The target is KhpA, a bacterial RNA-binding protein; the sequence here may be just one domain of it. Its site is a mostly helical surface, where hydrophobic side chains and a tyrosine lie among charged residues.

Target sequence: MVTMEEELIAYIARALVDRPGEVTVTKSPGEGLEILQLRVASEDVGKVIGKHGRIARALRTLLSASAHASQTRYALEIID

Starting binder, a nanobody: QVQLVESGGGLVQAGDSLRLSCAASGLTSSIDGMGWFRQAPGREREFVASIRRSGGTTYGTDSVKGRFAISRDNAKNTMYLQMNSLKPEDTAVYYCAAVDIPDDGIINLYWGQGTQVTVSS

A model of the two together, with the target as the first chain:
Amino acid sequence: MVTMEEELIAYIARALVDRPGEVTVTKSPGEGLEILQLRVASEDVGKVIGKHGRIARALRTLLSASAHASQTRYALEIID
Amino acid sequence: QVQLVESGGGLVQAGDSLRLSCAASGLTSSIDGMGWFRQAPGREREFVASIRRSGGTTYGTDSVKGRFAISRDNAKNTMYLQMNSLKPEDTAVYYCAAVDIPDDGIINLYWGQGTQVTVSS
Repeated sequence: MVTMEEELIAYIARALVDRPGEVTVTKSPGEGLEILQLRVASEDVGKVIGKHGRIARALRTLLSASAHASQTRYALEIID
Repeated sequence: QVQLVESGGGLVQAGDSLRLSCAASGLTSSIDGMGWFRQAPGREREFVASIRRSGGTTYGTDSVKGRFAISRDNAKNTMYLQMNSLKPEDTAVYYCAAVDIPDDGIINLYWGQGTQVTVSS
């Protein structure tokens, strides 16, 4: 089942990138948390990381705030 | 103060059409992306469709693709969802969502209050 957090990260990423059809988010278990893997086209990695990492940090902050209500801890990995 | 106001929901019969609208106000710039999520009773909120500032669209499932069409009027910051061939399983509260990402890298996510769509058989 796709969670709200997965769909939210995918939704935001698609708004940021040039090739939204190559955006995927998958979830895997980690140690005491769930890992969300955001995959984008190689040429779009910079758009989801942002200048000085600002976008990636904002995504992680937003994800942490959203996950508080679900009582689940998440980590975000950005891969190409 | 950013506000998203949904309209166009209602009670219809299977096979009918509805058009949802979402008007965004209180923004100083155009919204980067807008979309629809829906939540049926006892289920988690799920993605339906989105449209980017550039006009590119994305749909959540194959059953929605081909029946629903999302469009956007950037000048009015208003988004539309045309829902055709409605089925009882489309019954849900439909939420408008908007994302705005200023140049400083802050992500602003906004939600509307929701509009009920009920499709009877």

All structures and effects on binding described here are computed predictions, not laboratory measurements. Numbering runs sequentially along each chain, without an antibody scheme.

## Mutant 1

Q: What does lysine in place of Arg52, in the binder's CDR2, do to the starting design?

A: The two are about level by the score, so the starting design stays. Arg52 rests against the target's Ala15 and Pro20. Lysine keeps the positive charge, but its placement is too uncertain to tell whether it keeps those contacts.

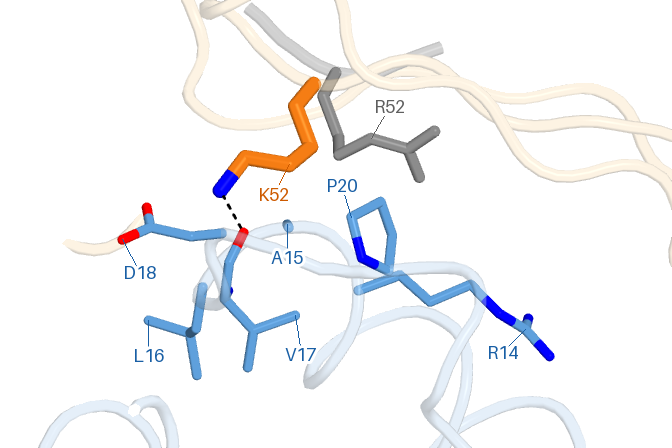
Lysine (orange) in place of Arg52 (gray), with target residues in blue, including Arg14, Ala15 and Pro20. Only one of the repeated predictions is pictured each time, with dashes for its possible hydrogen bonds; some don't hold up in repeat predictions, and the text doesn't count them.

## Mutant 2

Q: How does arginine in place of Gly35, in CDR1, fare?

A: It is inferior by the score and is dropped. The backbone of Gly35 hydrogen-bonds to the target's Tyr11. The mutant has no reliable pose, but a long, charged side chain probably lacks room so near that ring.

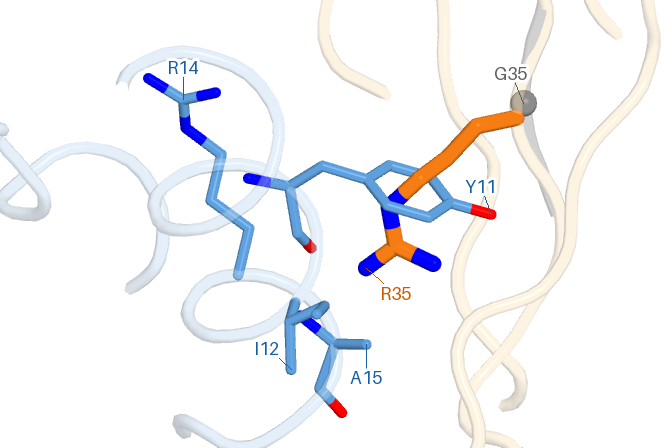
Arginine in place of Gly35, overlaid on the earlier design's pose, with target Tyr11, Ile12, Arg14 and Ala15.

## Mutant 3

Q: What follows from valine in place of Leu109, in CDR3?

A: By the score this mutant is inferior, so leucine stays. Leu109 lies against the target's Leu8 and Leu62. Valine is also hydrophobic but may be too short to reach them, though its own contacts are unresolved.

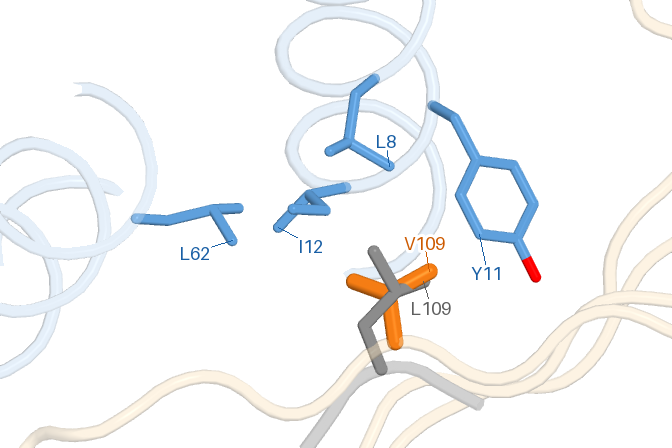
Valine in place of Leu109, with target Leu8, Tyr11, Ile12 and Leu62.

## Mutant 4

Q: How does aspartate in place of the binder's Arg52 compare?

A: The change is inferior by the score and is not kept. Aspartate cannot be placed with confidence. Being short and negative, it plausibly loses arginine's reach to the target's Ala15 and Pro20.

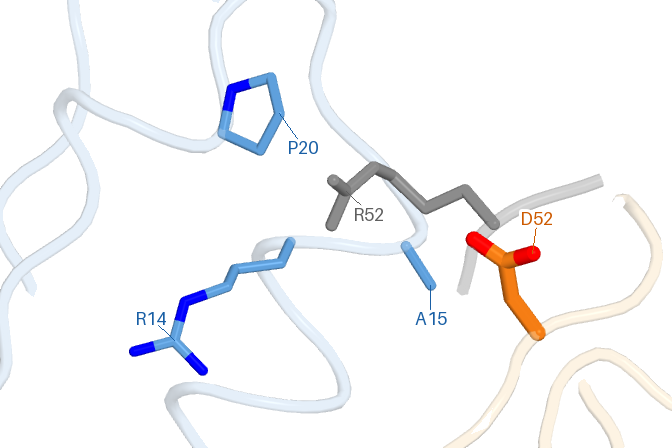
Aspartate in place of Arg52, with target Arg14, Ala15 and Pro20.

## Mutant 5

Q: What about serine in place of the binder's Leu109?

A: Serine is inferior by the score and is set aside. No dependable pose emerges, but a small polar group would be expected to cover the target's Leu8 and Leu62 poorly.

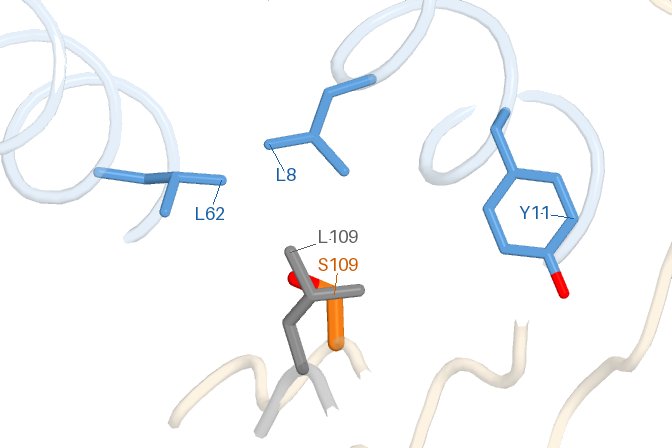
Serine in place of Leu109, with target Leu8, Tyr11 and Leu62.

## Mutant 6

Q: What happens with phenylalanine in place of the binder's Leu109?

A: The result is inferior by the score, and leucine remains. The ring's position is uncertain. Together with valine, it suggests that the surface around the target's Leu8 calls for a particular shape as well as hydrophobicity.

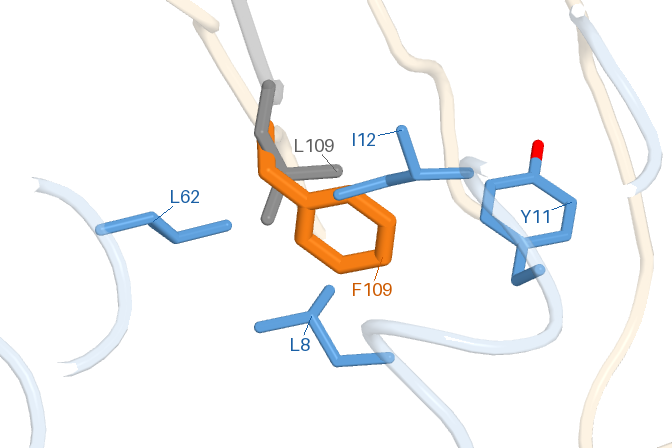
Phenylalanine in place of Leu109, with target Leu8, Tyr11, Ile12 and Leu62.

## Mutant 7

Q: How does aspartate in place of Gly105, in CDR3, fare?

A: It is superior by the score and becomes the best design so far. Glycine only grazes the target's Arg54, Ile55 and Ala58, whereas aspartate settles against Arg54, whose positive charge probably attracts it. The binder's Ile107 also gains contact with the target's Ile55, which may contribute.

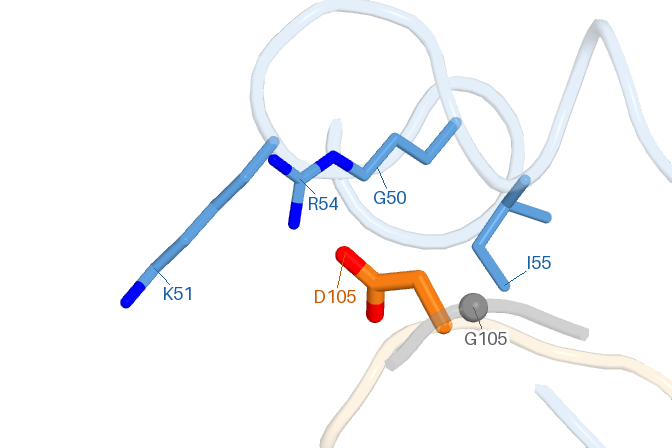
Aspartate in place of Gly105, with target Gly50, Lys51, Arg54 and Ile55.

## Mutant 8

Q: With Asp105 carried forward, what does aspartate in place of the binder's Leu109 do?

A: This mutant is far inferior by the score and is discarded. In the best design so far, Leu109 contacts the target's Leu8. Aspartate's pose is unclear, but burying a charge against a hydrocarbon side chain is likely to be costly.

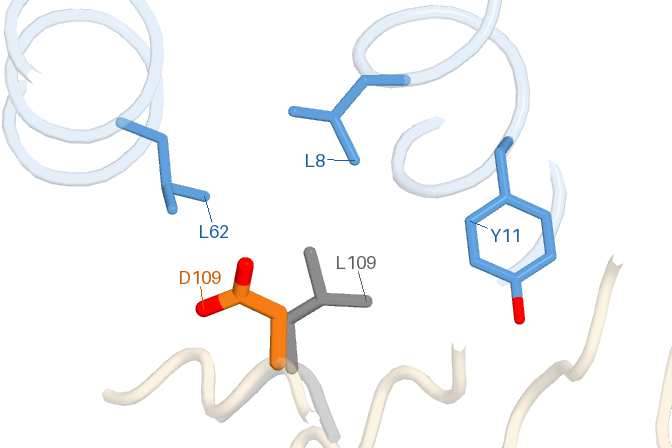
Aspartate in place of Leu109, with target Leu8, Tyr11 and Leu62.

## Mutant 9

Q: What comes of phenylalanine in place of Ser50, in CDR2?

A: By the score it is far inferior, so serine stays. Ser50 sits against the target's Tyr11. Aromatic rings can stack, but here the added ring probably crowds the tyrosine; there is no trustworthy pose to confirm this.

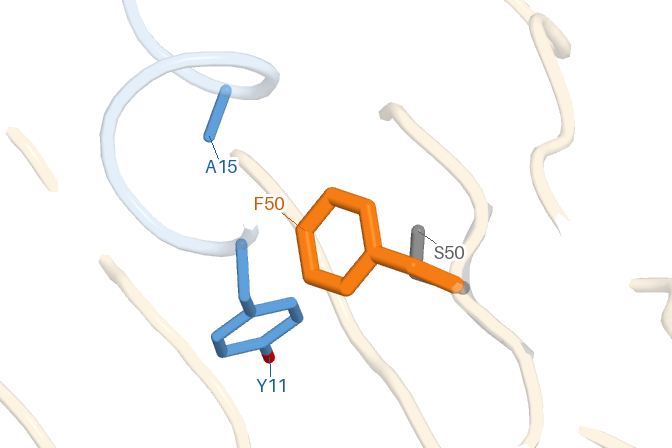
Phenylalanine in place of Ser50, overlaid on the earlier design's pose, with target Tyr11 and Ala15.

## Mutant 10

Q: How does asparagine in place of the binder's Ser50 compare?

A: Asparagine is far inferior by the score and is dropped. Its contacts are undetermined. Since it is polar like serine, even modest extra bulk beside the target's Tyr11 may be too much.

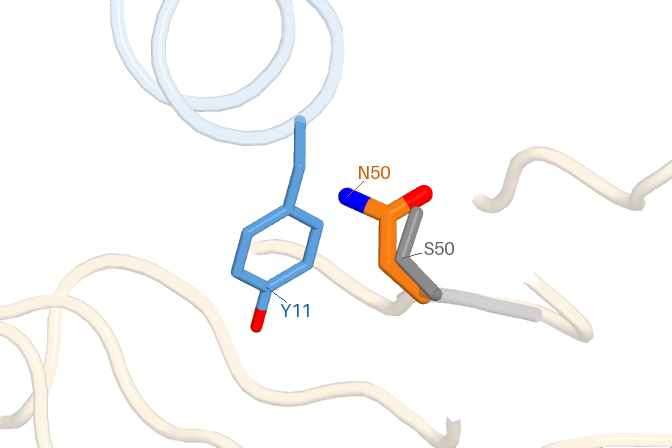
Asparagine in place of Ser50, with target Tyr11.

## Mutant 11

Q: What about histidine in place of the binder's Ser50?

A: It is inferior by the score, by a wide margin, and serine is retained. Histidine has no reliable placement either. All three replacements are larger than serine, which points to a tight space against the target's Tyr11.

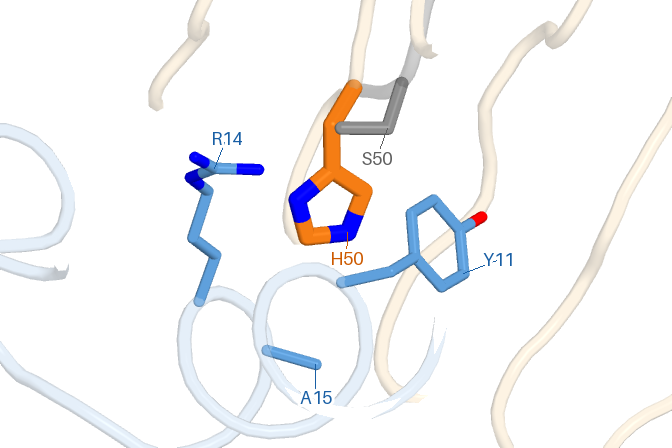
Histidine in place of Ser50, with target Tyr11, Arg14 and Ala15.

## Mutant 12

Q: What follows from phenylalanine in place of Tyr59, in CDR2?

A: The mutant is superior by the score and is carried forward. The change removes a hydroxyl group, but neither residue touches the target consistently, so the contacts do not explain the gain.

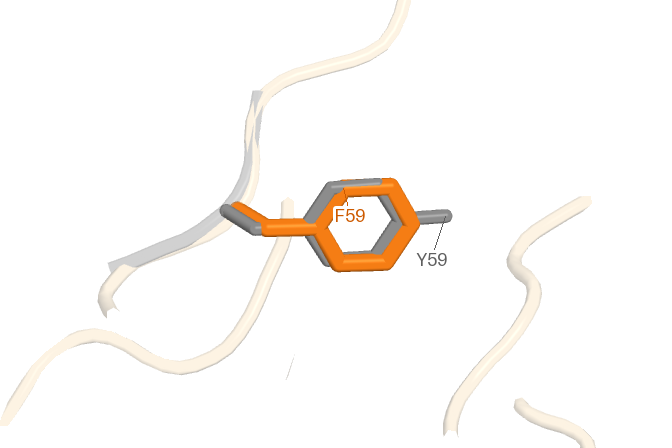
Phenylalanine in place of Tyr59, with no target residue near enough to draw.

## Mutant 13

Q: What happens with leucine in place of Val99, in CDR3?

A: Leucine is superior by the score and joins the best design so far. Both residues contact the target's Tyr11 and Ile12, and the longer one may fill that space more fully. The gain comes despite two losses: the backbone hydrogen bond from binder Gly33 to target Tyr11, and the contact of binder Ile107 with target Leu62.

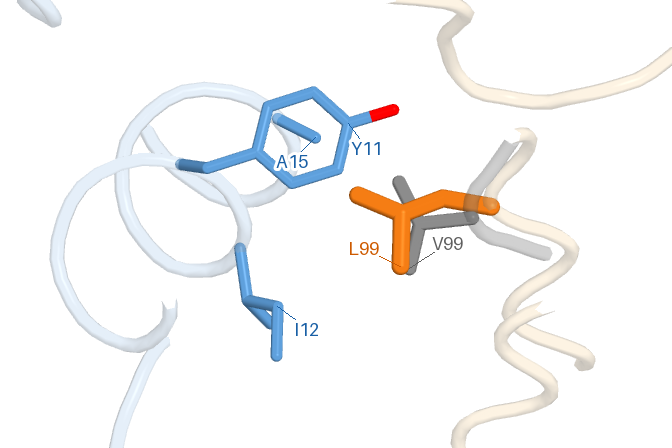
Leucine in place of Val99, with target Tyr11, Ile12 and Ala15.

## Mutant 14

Q: How does asparagine in place of Asp32, in CDR1, fare?

A: The design is essentially unchanged by the score, so aspartate stays. Either side chain only brushes the target's Ala15, which may be why removing the charge matters little.

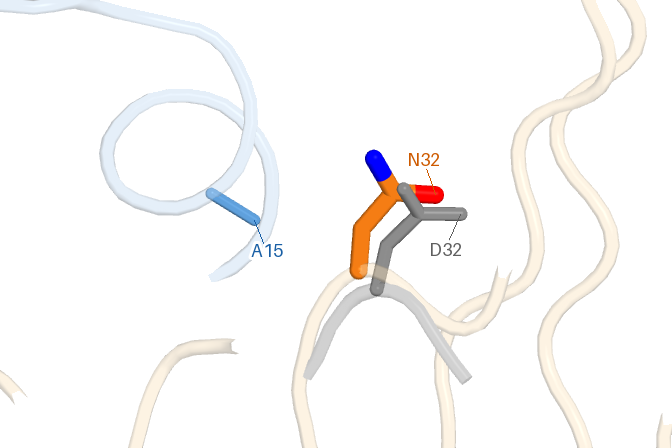
Asparagine in place of Asp32, with target Ala15.

## Mutant 15

Q: What does lysine in place of the binder's Arg52 do to the best design so far?

A: This time it is inferior by the score, and arginine stays. Arg52 contacts the target's Ala15 and Pro20, despite lying near the like-charged target Arg14. Lysine keeps Ala15 and hydrogen-bonds to the backbone of target Val17, but loses Pro20. That loss may matter, although the earlier tie suggests the cost depends on the rest of the binder.

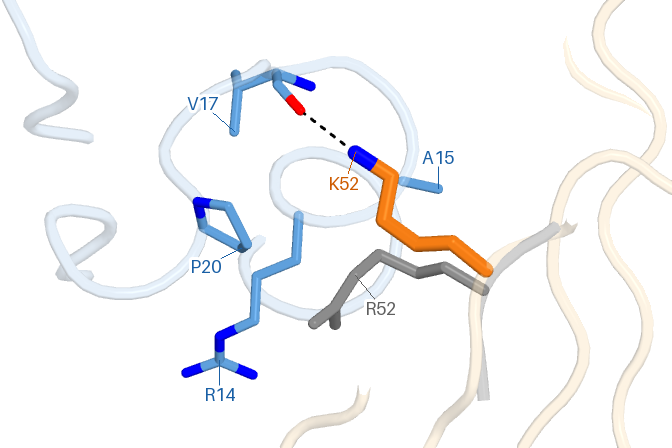
Lysine in place of Arg52, with target Arg14, Ala15, Val17 and Pro20.

## Mutant 16

Q: What about methionine in place of the binder's Arg52?

A: By the score methionine is inferior, and it is not kept. It removes the like-charge pairing and lies against the target's Arg14 and Ala15, but it too misses Pro20. Arginine's reach and flat tip seem to outweigh any repulsion.

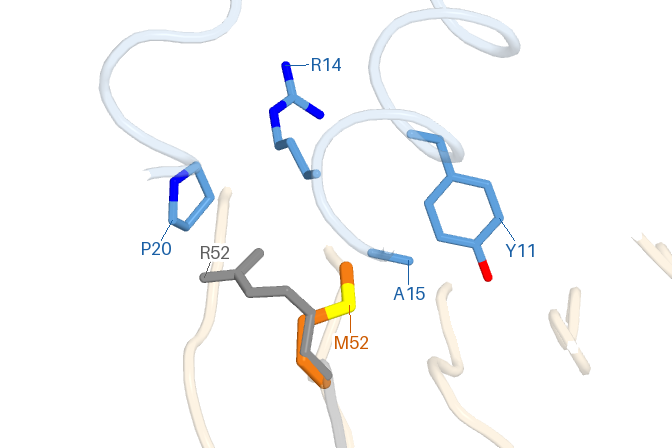
Methionine in place of Arg52, with target Tyr11, Arg14, Ala15 and Pro20.

## Mutant 17

Q: What comes of serine in place of Gly33, in CDR1?

A: The change is superior by the score and is kept. Gly33 hardly reaches the target's Tyr11, while serine nestles against it and restores the backbone hydrogen bond lost when Leu99 came in. This closer fit probably accounts for the gain.

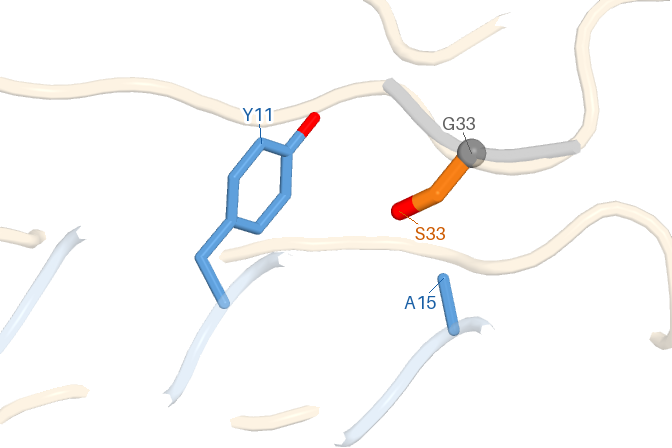
Serine in place of Gly33, with target Tyr11 and Ala15.

## The resulting design

The best design overall carries Ser33, Phe59, Leu99 and Asp105. It is far superior to the start by the score, and its interface is predicted with moderate confidence.

Final sequence: QVQLVESGGGLVQAGDSLRLSCAASGLTSSIDSMGWFRQAPGREREFVASIRRSGGTTFGTDSVKGRFAISRDNAKNTMYLQMNSLKPEDTAVYYCAALDIPDDDIINLYWGQGTQVTVSS

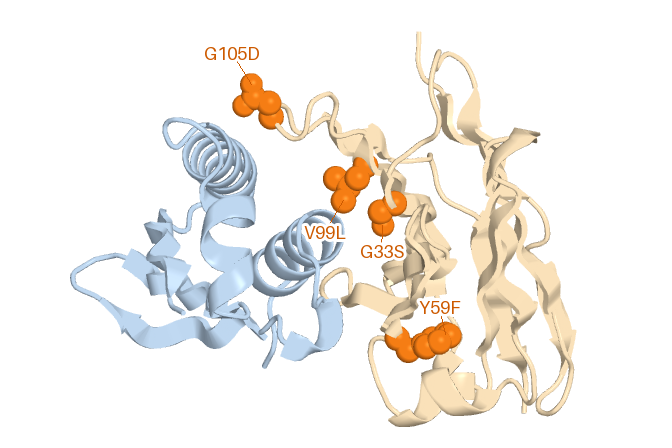
The whole final complex, with the target pale blue, the binder pale orange and side chains that differ from the start as orange spheres.

## What this target wants

The predictions favor a binder that closely surrounds the target's Tyr11. The binder's Ser33, Gly35 and Ala97 hydrogen-bond to it through their backbones, while Phe37, Ser50 and Leu99 lie against it. Serine is preferred to glycine at position 33, and leucine to valine at 99.

Hydrophobic CDR3 residues extend the modelled interface. Leu109 meets target Leu8, Ile101 meets target Leu16, and Ile107 spans target Ile12, Ile55, Ala58 and Leu59, although only position 109 is tested among these. The predictions also favor aspartate at 105, which forms a salt bridge with target Arg54 in the final model, and arginine at 52, which reaches target Ala15 and Pro20. Phenylalanine is favored at 59 without any steady target contact.

For predicted binding, the changes to avoid are larger side chains at binder position 50, arginine at 35, and replacements of Arg52 or Leu109, above all a negative charge at 109.